Editing a nanobody against a DUF1659 protein

The target was a DUF1659 domain-containing protein from Bacillaceae, possibly one domain of it: MAVAEKVNSRLSLVLDDGNDLMTGKALYKTKSFNNVKPEATSDQLYVIATAVAGLQERPLYNVERQDEYDITQE

The starting binder was a 120-residue nanobody, numbered sequentially rather than by an antibody scheme: QVQLQESGGGLVQAGGSLRLSCAASGSTSRIQKTGWYRQAPGKEREQVAGIYRFGSIIYADSVKGRFTISRDNDTVYLQMNSLKPEDTAVYYCAADALSPRGPYERDIYWGQGTQVTVSS

A model of the two together, with the target as the first chain:
């Protein structure tokens, strides 16, 4: 049976950068932290994201986590 | 789908206070920002205040120190103190939500507006 093993994570802070004056579309700036330990919890990531966002001029719009898995046979 | 219902508008004398409410219903879990906008006759709509899911708050310079935005669950409030005749406008609630169309897209929902009239 194949199983997935989480081996890495990336945390991304999506910051609100207003709207494009010409198109009206929302603009964002993203700050990412690679190589987050796979066992990091959502609570731990939330604390870090909000702390960093408090030091940014742009408001925090969203917090995203991307996980990388190895798929193996067990 | 998100529905927004404003309330709390009315007529008040200059120097007075009003509290606006914006109750959100429907698919509210994806709302990332709720804000207040206003439009006076003959003028363009302007953002007054905004509150983000993660706690950031913004205000227009014209209302700083007089208006306070806050949130309790799915209801966002605008406390308006020291009101001036130039604050007279229709006030609209708007919510920016994550879009199912893809990352970084927003769906924007608007309330129907509530009239605020400040007499001298």
């Amino acid at each position: 049976m194949a199983v997935a093993e989480k081996v890495n994570s990336r945390l991304s802070l999506v910051l609100d950068d207003g709207n494009d004056l010409m198109t009206g579309k929302a603009l964002y700036k993203t700050k990412s932290f690679n190589n987050v330990k796979p066992e990091a919890t959502s609570d731990q990531l939330y604390v870090i994201a909000t702390a960093v966002a408090g030091l940014q001029e742009r408001p925090l719009y969203n917090v995203e986590r991307q996980d990388e898995y190895d798929i193996t046979q067990e | 789908q998100v529905q927004l219902q404003e309330s709390g508008g009315g007529l008040v004398q200059a120097g007075g206070s009003l509290r606006l409410s914006c109750a959100a219903s429907g698919s509210t879990s994806r709302i990332q920002k709720t804000g207040w906008y206003r439009q006076a006759p003959g003028k363009e709509r302007e953002q007054v205040a905004g509150i983000y899911r993660f706690g950031s708050i913004i205000y227009a310079d014209s209302v700083k120190g007089r208006f306070t935005i806050s949130r309790d669950n799915d209801t966002v409030y605008l406390q308006m103190n020291s009101l001036k005749p130039e604050d007279t406008a229709v006030y609209y609630c708007a919510a920016d939500a994550l879009s199912p169309r893809g990352p970084y897209e927003r769906d924007i929902y608007w309330g129907q507006g509530t009239q605020v009239t400040v007499s001298s």

The site comprised target strand residues V14, D16, K25, A26, Y28, T30 and Y61 through E64, loop residues P59 and L60, and helix residues Y46 and T50. Every structure and binding outcome here was computed rather than measured.

At the start, binder Q32 in CDR1 met target Y61 and N62. In CDR2, Y52, F54 and S56 lay around the target's P59 to V63 stretch, with Y52 also reaching D16. In CDR3, L98 rested on target N62, while Y104 and R106 both lay against target Y28. Edits always refer to the binder, and each design was compared with the parent sequence, the best one up to that point.

The first design combined L98Y and R106M and was predicted to underperform the parent sequence by a wide margin. Binder R106 had formed a salt bridge with target D16, hydrogen-bonded to Y28 and packed against A26, Y28 and Y61. Methionine is long but lacks the charge, and tyrosine added bulk where L98 had met target N62. No reliable pose emerged, and either edit could have been responsible.

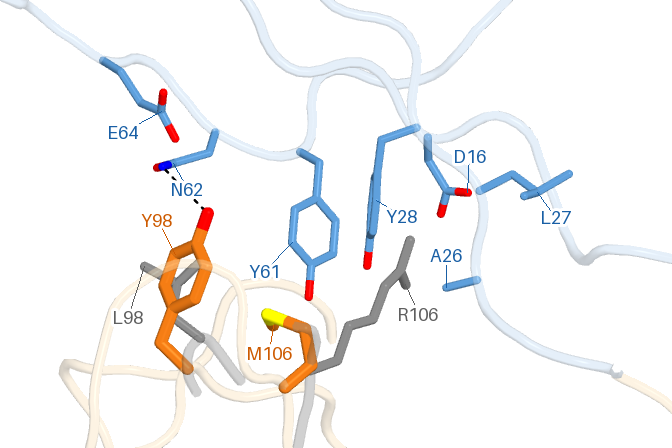
R106M and L98Y near target D16, Y28, Y61 and N62, with old side chains gray, new ones orange and target residues blue. Each close-up shows one of several predicted models, with close polar atoms joined by dashes; a bond that most other predictions lack is treated as absent in the text.

For Y52R, L98F and R106Q together, the computed binding call was much weaker. Binder Y52 had hydrogen-bonded to target D16 and packed on D16, P59 and Y61. This design replaced both of D16's polar partners and enlarged position 98, and it could not be placed with confidence. An arginine at 52 evidently did not make up for the other changes.

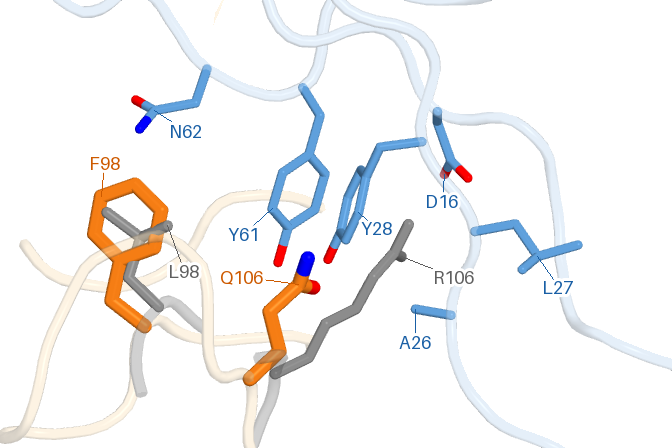
R106Q and L98F laid onto the earlier design's pose, near target D16, Y28, Y61 and N62.

Against the target, the S56G, L98F and Y104G variant was predicted to perform worse than the parent sequence. Glycines removed the side chains that had covered target P59 (from 56) and V14 and Y28 (from 104). Lost packing and a floppier loop were plausible causes, but the pose was uncertain and L98F may have contributed.

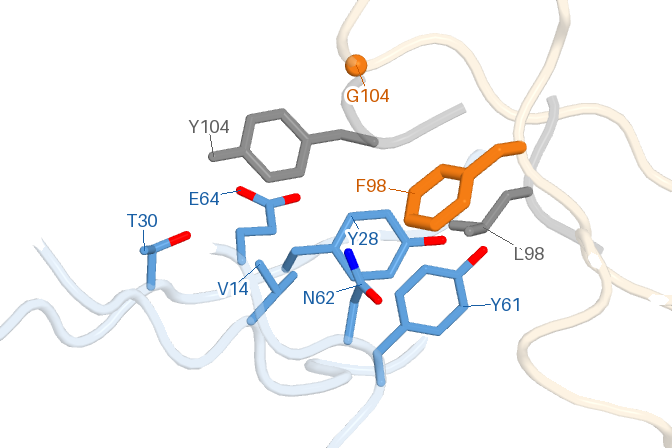
L98F and Y104G near target V14, Y28, T30 and N62.

The modelled grip of the Y52K variant loosened sharply, leaving no dependable pose. Lysine might in principle pair with target D16, but it has no flat ring to lay against P59 and Y61. This single edit suggested that the position needed tyrosine's combination of ring and hydrogen-bonding hydroxyl.

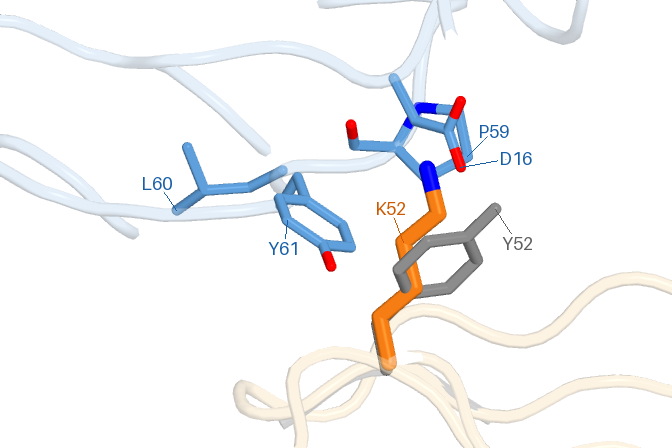
Y52K laid onto the earlier design's pose, near target D16, P59 and Y61.

Our model estimated that F54I, A97R and Y104W together greatly diminished binding. Binder F54 had nestled among target Y46, L60, Y61, N62 and V63, A97 had only grazed Y61, and Y104 had covered V14 and Y28. One ring was removed and two CDR3 side chains grew, and with no settled pose the effects could not be separated.

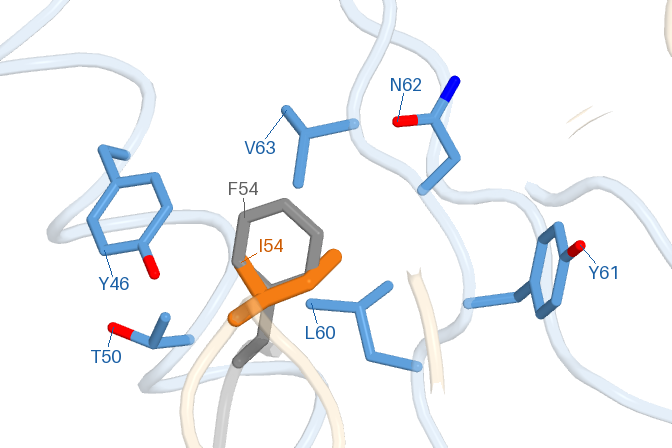
F54I near target Y46, T50, L60, Y61 and V63.

The next design carried F54I alone and fell far below the parent sequence in predicted binding, again without a trustworthy pose. This edit could therefore have accounted for the previous result. Isoleucine is hydrophobic, but it is shorter and branched, and probably could not span the surface between target Y46 and V63 as the phenyl ring had.

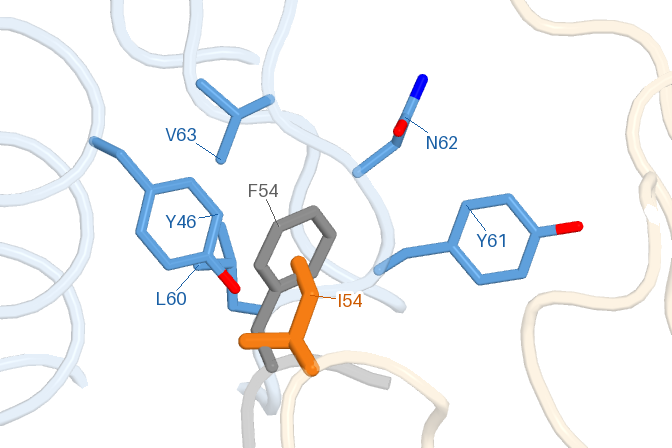
F54I near target Y46, L60, Y61, N62 and V63.

With Q32R and Y104R, the predicted binding improved. Binder R104 preserved the packing on target V14 and Y28 and the backbone hydrogen bond to Y28, and added a salt bridge with E64. Arginine suits such a spot because its stem can pack while its tip reaches an acid. Binder R32 kept the packing on target Y61 and the hydrogen bond to N62, but lost glutamine's bond to the Y61 backbone. The salt bridge was the likelier source of the gain, though this design did not isolate it. Both edits were carried forward.

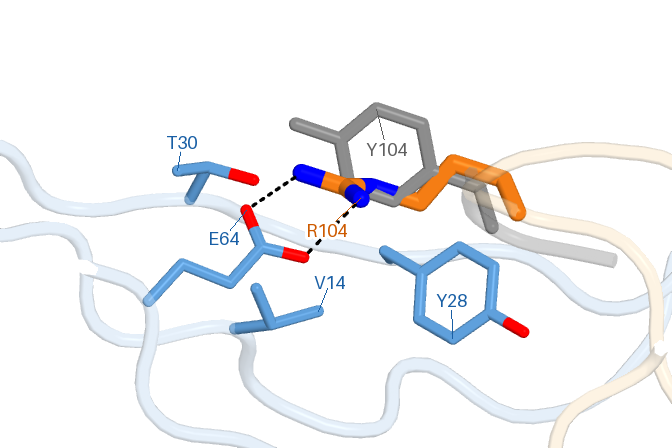
Y104R near target V14, Y28, T30 and E64.

The K33Y, A97I and R104L variant was expected to do worse against the target than its parent sequence. Binder L104 held on to target Y28 but lost V14 and the E64 salt bridge. Y33 made no lasting contact where lysine had brushed target D16 and Y61, and I97, like alanine, only skimmed Y61. Binder L98 gained packing on Y61, but the losses at 104 probably outweighed it.

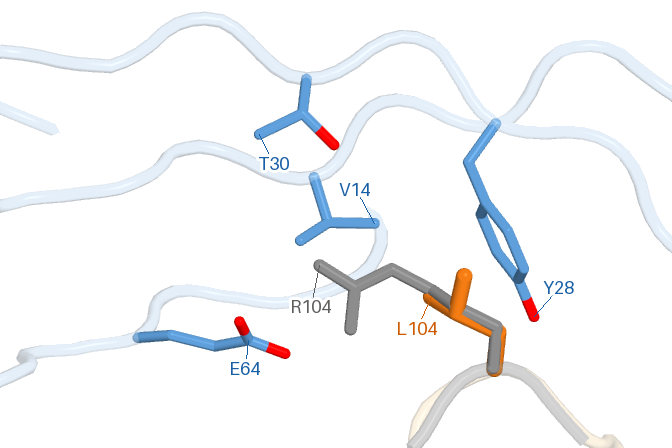
R104L near target V14, Y28, T30 and E64.

The P103R variant's computed hold on the target tightened. Proline at this CDR3 position had made no stable contact, whereas arginine formed a second salt bridge with target E64. Binder R104 also gained a hydrogen bond to target T30, and R32 gained packing on N62. The added charge pair was the simplest explanation, although removing proline may also have let the loop settle differently. This became the parent sequence.

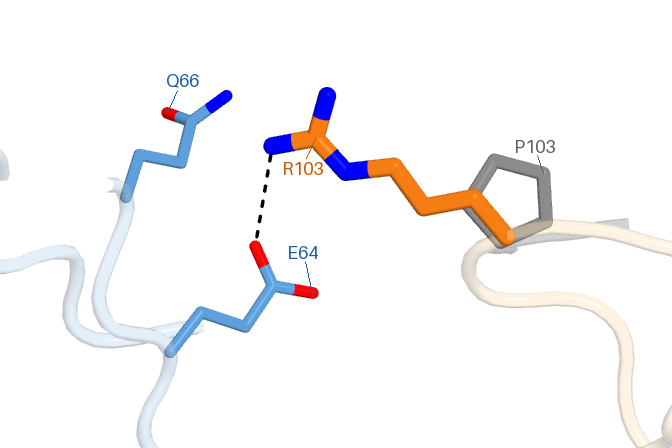
P103R near target E64 and Q66.

Our model estimated that S56T left binding about the same. Threonine packed on target P59 as serine had, and its extra methyl group found no new partner. The parent sequence was retained.

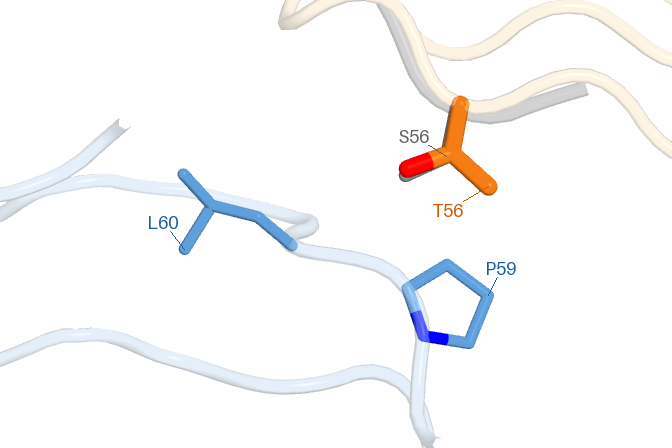
S56T near target P59 and L60.

The set Y52L, L98M and R104K was predicted to trail the parent sequence badly and gave no convincing pose. Leucine at 52 had neither the ring nor the hydroxyl for target D16, P59 and Y61. Lysine at 104 kept the charge but not arginine's broad tip, in a position that had bonded to target T30 and E64. Given Y52K, the missing tyrosine was a strong suspect, so little could be concluded about K104 or M98.

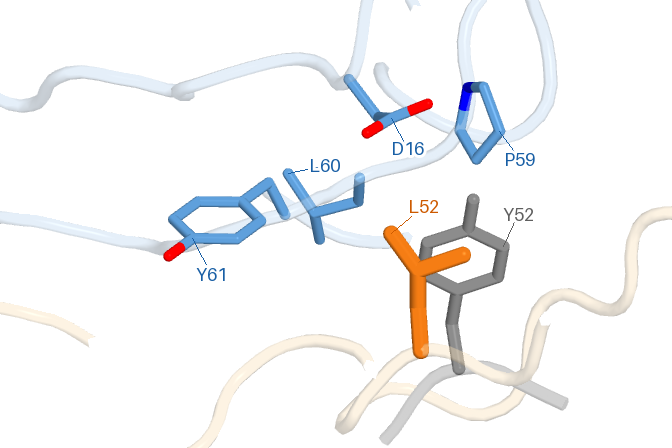
Y52L near target D16, P59 and Y61.

For R53L, the predicted binding was essentially unchanged. Neither side chain at this CDR2 position engaged the target consistently, although it lay between Y52 and F54. Binder R32 lost its packing on target N62 at no evident cost. The edit was not kept.

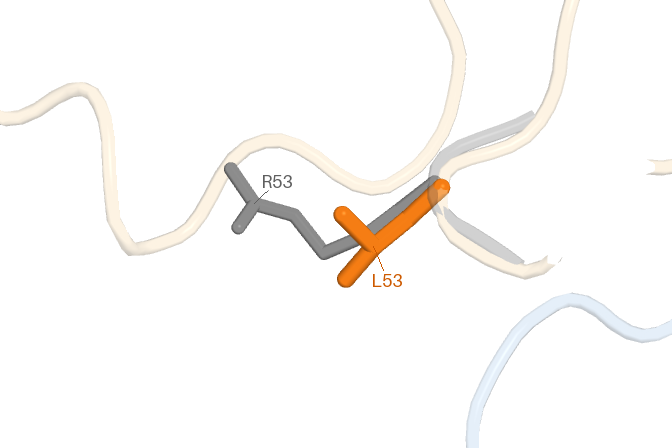
R53L, with no target residue close enough to be drawn.

Against the target, the S56T and R104Y variant fared worse in the prediction. Binder T56 still rested on target P59. Y104 kept only the packing on target Y28, giving up V14, the E64 salt bridge and the hydrogen bonds to Y28 and T30. Since S56T alone had been neutral, the loss pointed to position 104.

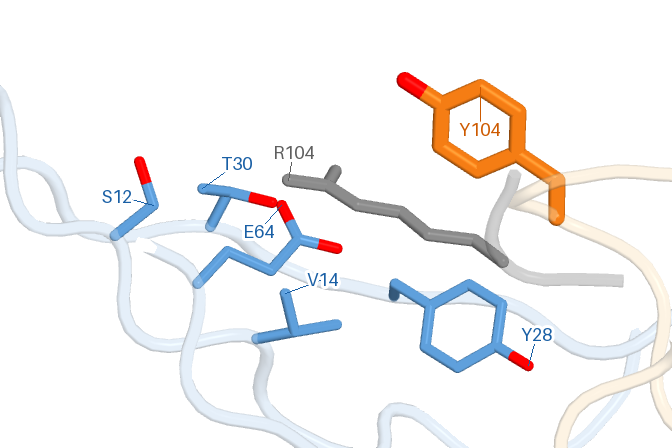
R104Y near target V14, Y28, T30 and E64.

The predicted grip of the R106Y variant slackened. Tyrosine still packed on target Y28 and Y61, but lost the D16 salt bridge, the hydrogen bond to Y28 and the contact with A26. Binder R104 also came away from Y28. New bonds from binder K33 to target D16, D96 to Y28 and R103 to Q66 did not compensate. Arginine at 106 appeared both to anchor the acid and to help seat the loop.

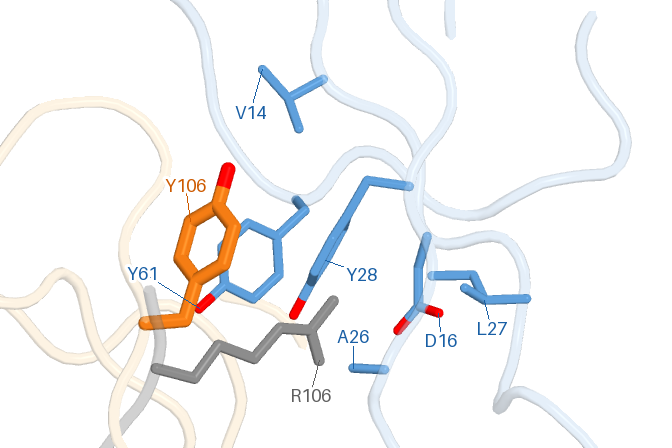
R106Y near target D16, A26, Y28 and Y61.

Our model estimated that R104Y on its own reduced binding. This time tyrosine kept the packing on target V14 and Y28 and the backbone hydrogen bond, losing only the bonds to T30 and E64. That isolated the value of arginine here and suggested that it lay in the charged tip, even with binder R103 available to E64.

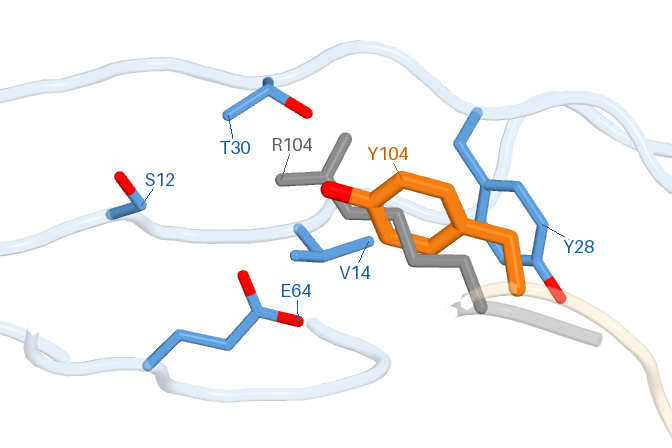
R104Y beside target S12, V14, Y28, T30 and E64.

The combination of K33H, S56T and I108D was predicted to outperform the parent sequence. Binder H33 only grazed target Y61, as lysine had, and T56 stayed on P59. Position 108 in CDR3 had no persistent target contact before or after. Binder R106 gained a hydrogen bond to target Y61, but the edited residues' own contacts did not explain the improvement. All three edits were carried forward, with none individually credited.

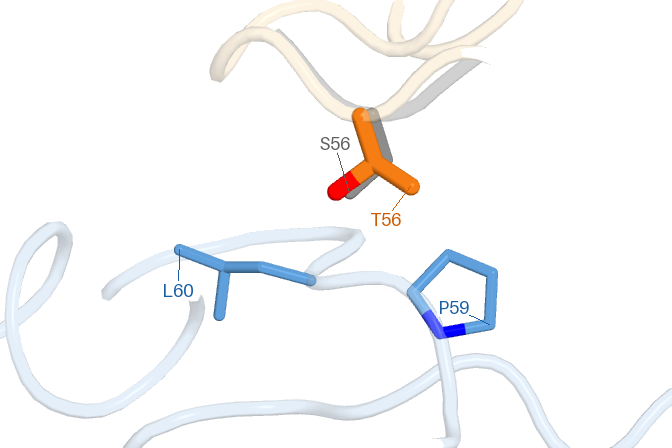
S56T beside target P59 and L60.

With R32M, Y52L and R103I, computed binding was greatly weakened and the pose became unreliable. Three hydrophobic side chains replaced the groups that had bonded to target N62, D16 and E64, respectively. Polar target groups were probably left without partners, though the loss of Y52 might have been enough by itself.

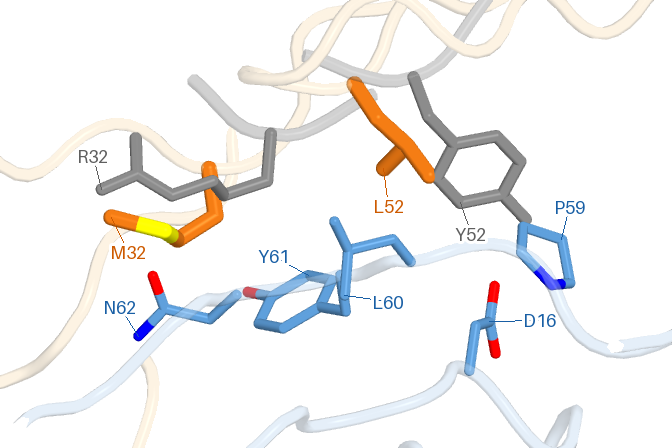
Y52L and R32M near target D16, P59, Y61 and N62.

The Y52N, L98F and E105Y variant was predicted to perform far worse than the parent sequence. Asparagine can hydrogen-bond, but was probably too short to reach target D16 while covering P59 and Y61. Rings also replaced binder L98, by now packed on target Y61, and E105, which had lightly touched K25. No clear pose was available to apportion the loss.

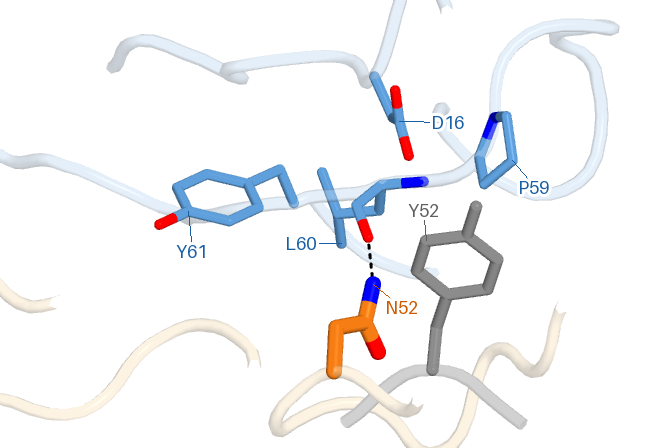
Y52N near target D16, P59 and Y61.

The best design overall carried Q32R, K33H, S56T, P103R, Y104R and I108D. It was predicted to bind far better than the start, with a confidently modelled interface: QVQLQESGGGLVQAGGSLRLSCAASGSTSRIRHTGWYRQAPGKEREQVAGIYRFGTIIYADSVKGRFTISRDNDTVYLQMNSLKPEDTAVYYCAADALSPRGRRERDDYWGQGTQVTVSS

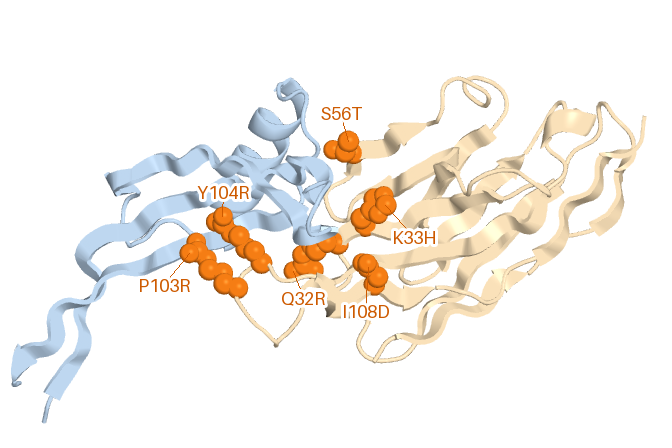
The whole final complex, with the target pale blue, the binder pale orange and side chains that differ from the start as orange spheres.

The predictions favored a binder with two aromatic anchors in CDR2. Tyrosine at 52 joined target D16 to the P59 and Y61 surface, and phenylalanine at 54 covered target Y46 and L60 through V63. In CDR3 they favored arginine at 106 for target D16, Y28 and Y61, and arginines at 103 and 104 for E64, with R104 also packing on V14 and Y28 and bonding to T30. Binder R32, D96 and L98 completed the contacts around target Y61, R32 also bonding to N62. Serine and threonine served equally at 56, and position 53 tolerated leucine.

The predictions argued against giving up either CDR2 ring, even for a side chain of suitable charge or hydrophobicity, and against trading the arginines at 104 or 106 for uncharged bulk. Every design that replaced L98 also scored lower, but always alongside other edits, so that preference remained unresolved. Overall, the modelled target favored aromatic packing around its P59 to V63 stretch and long, positively charged side chains reaching D16 and E64.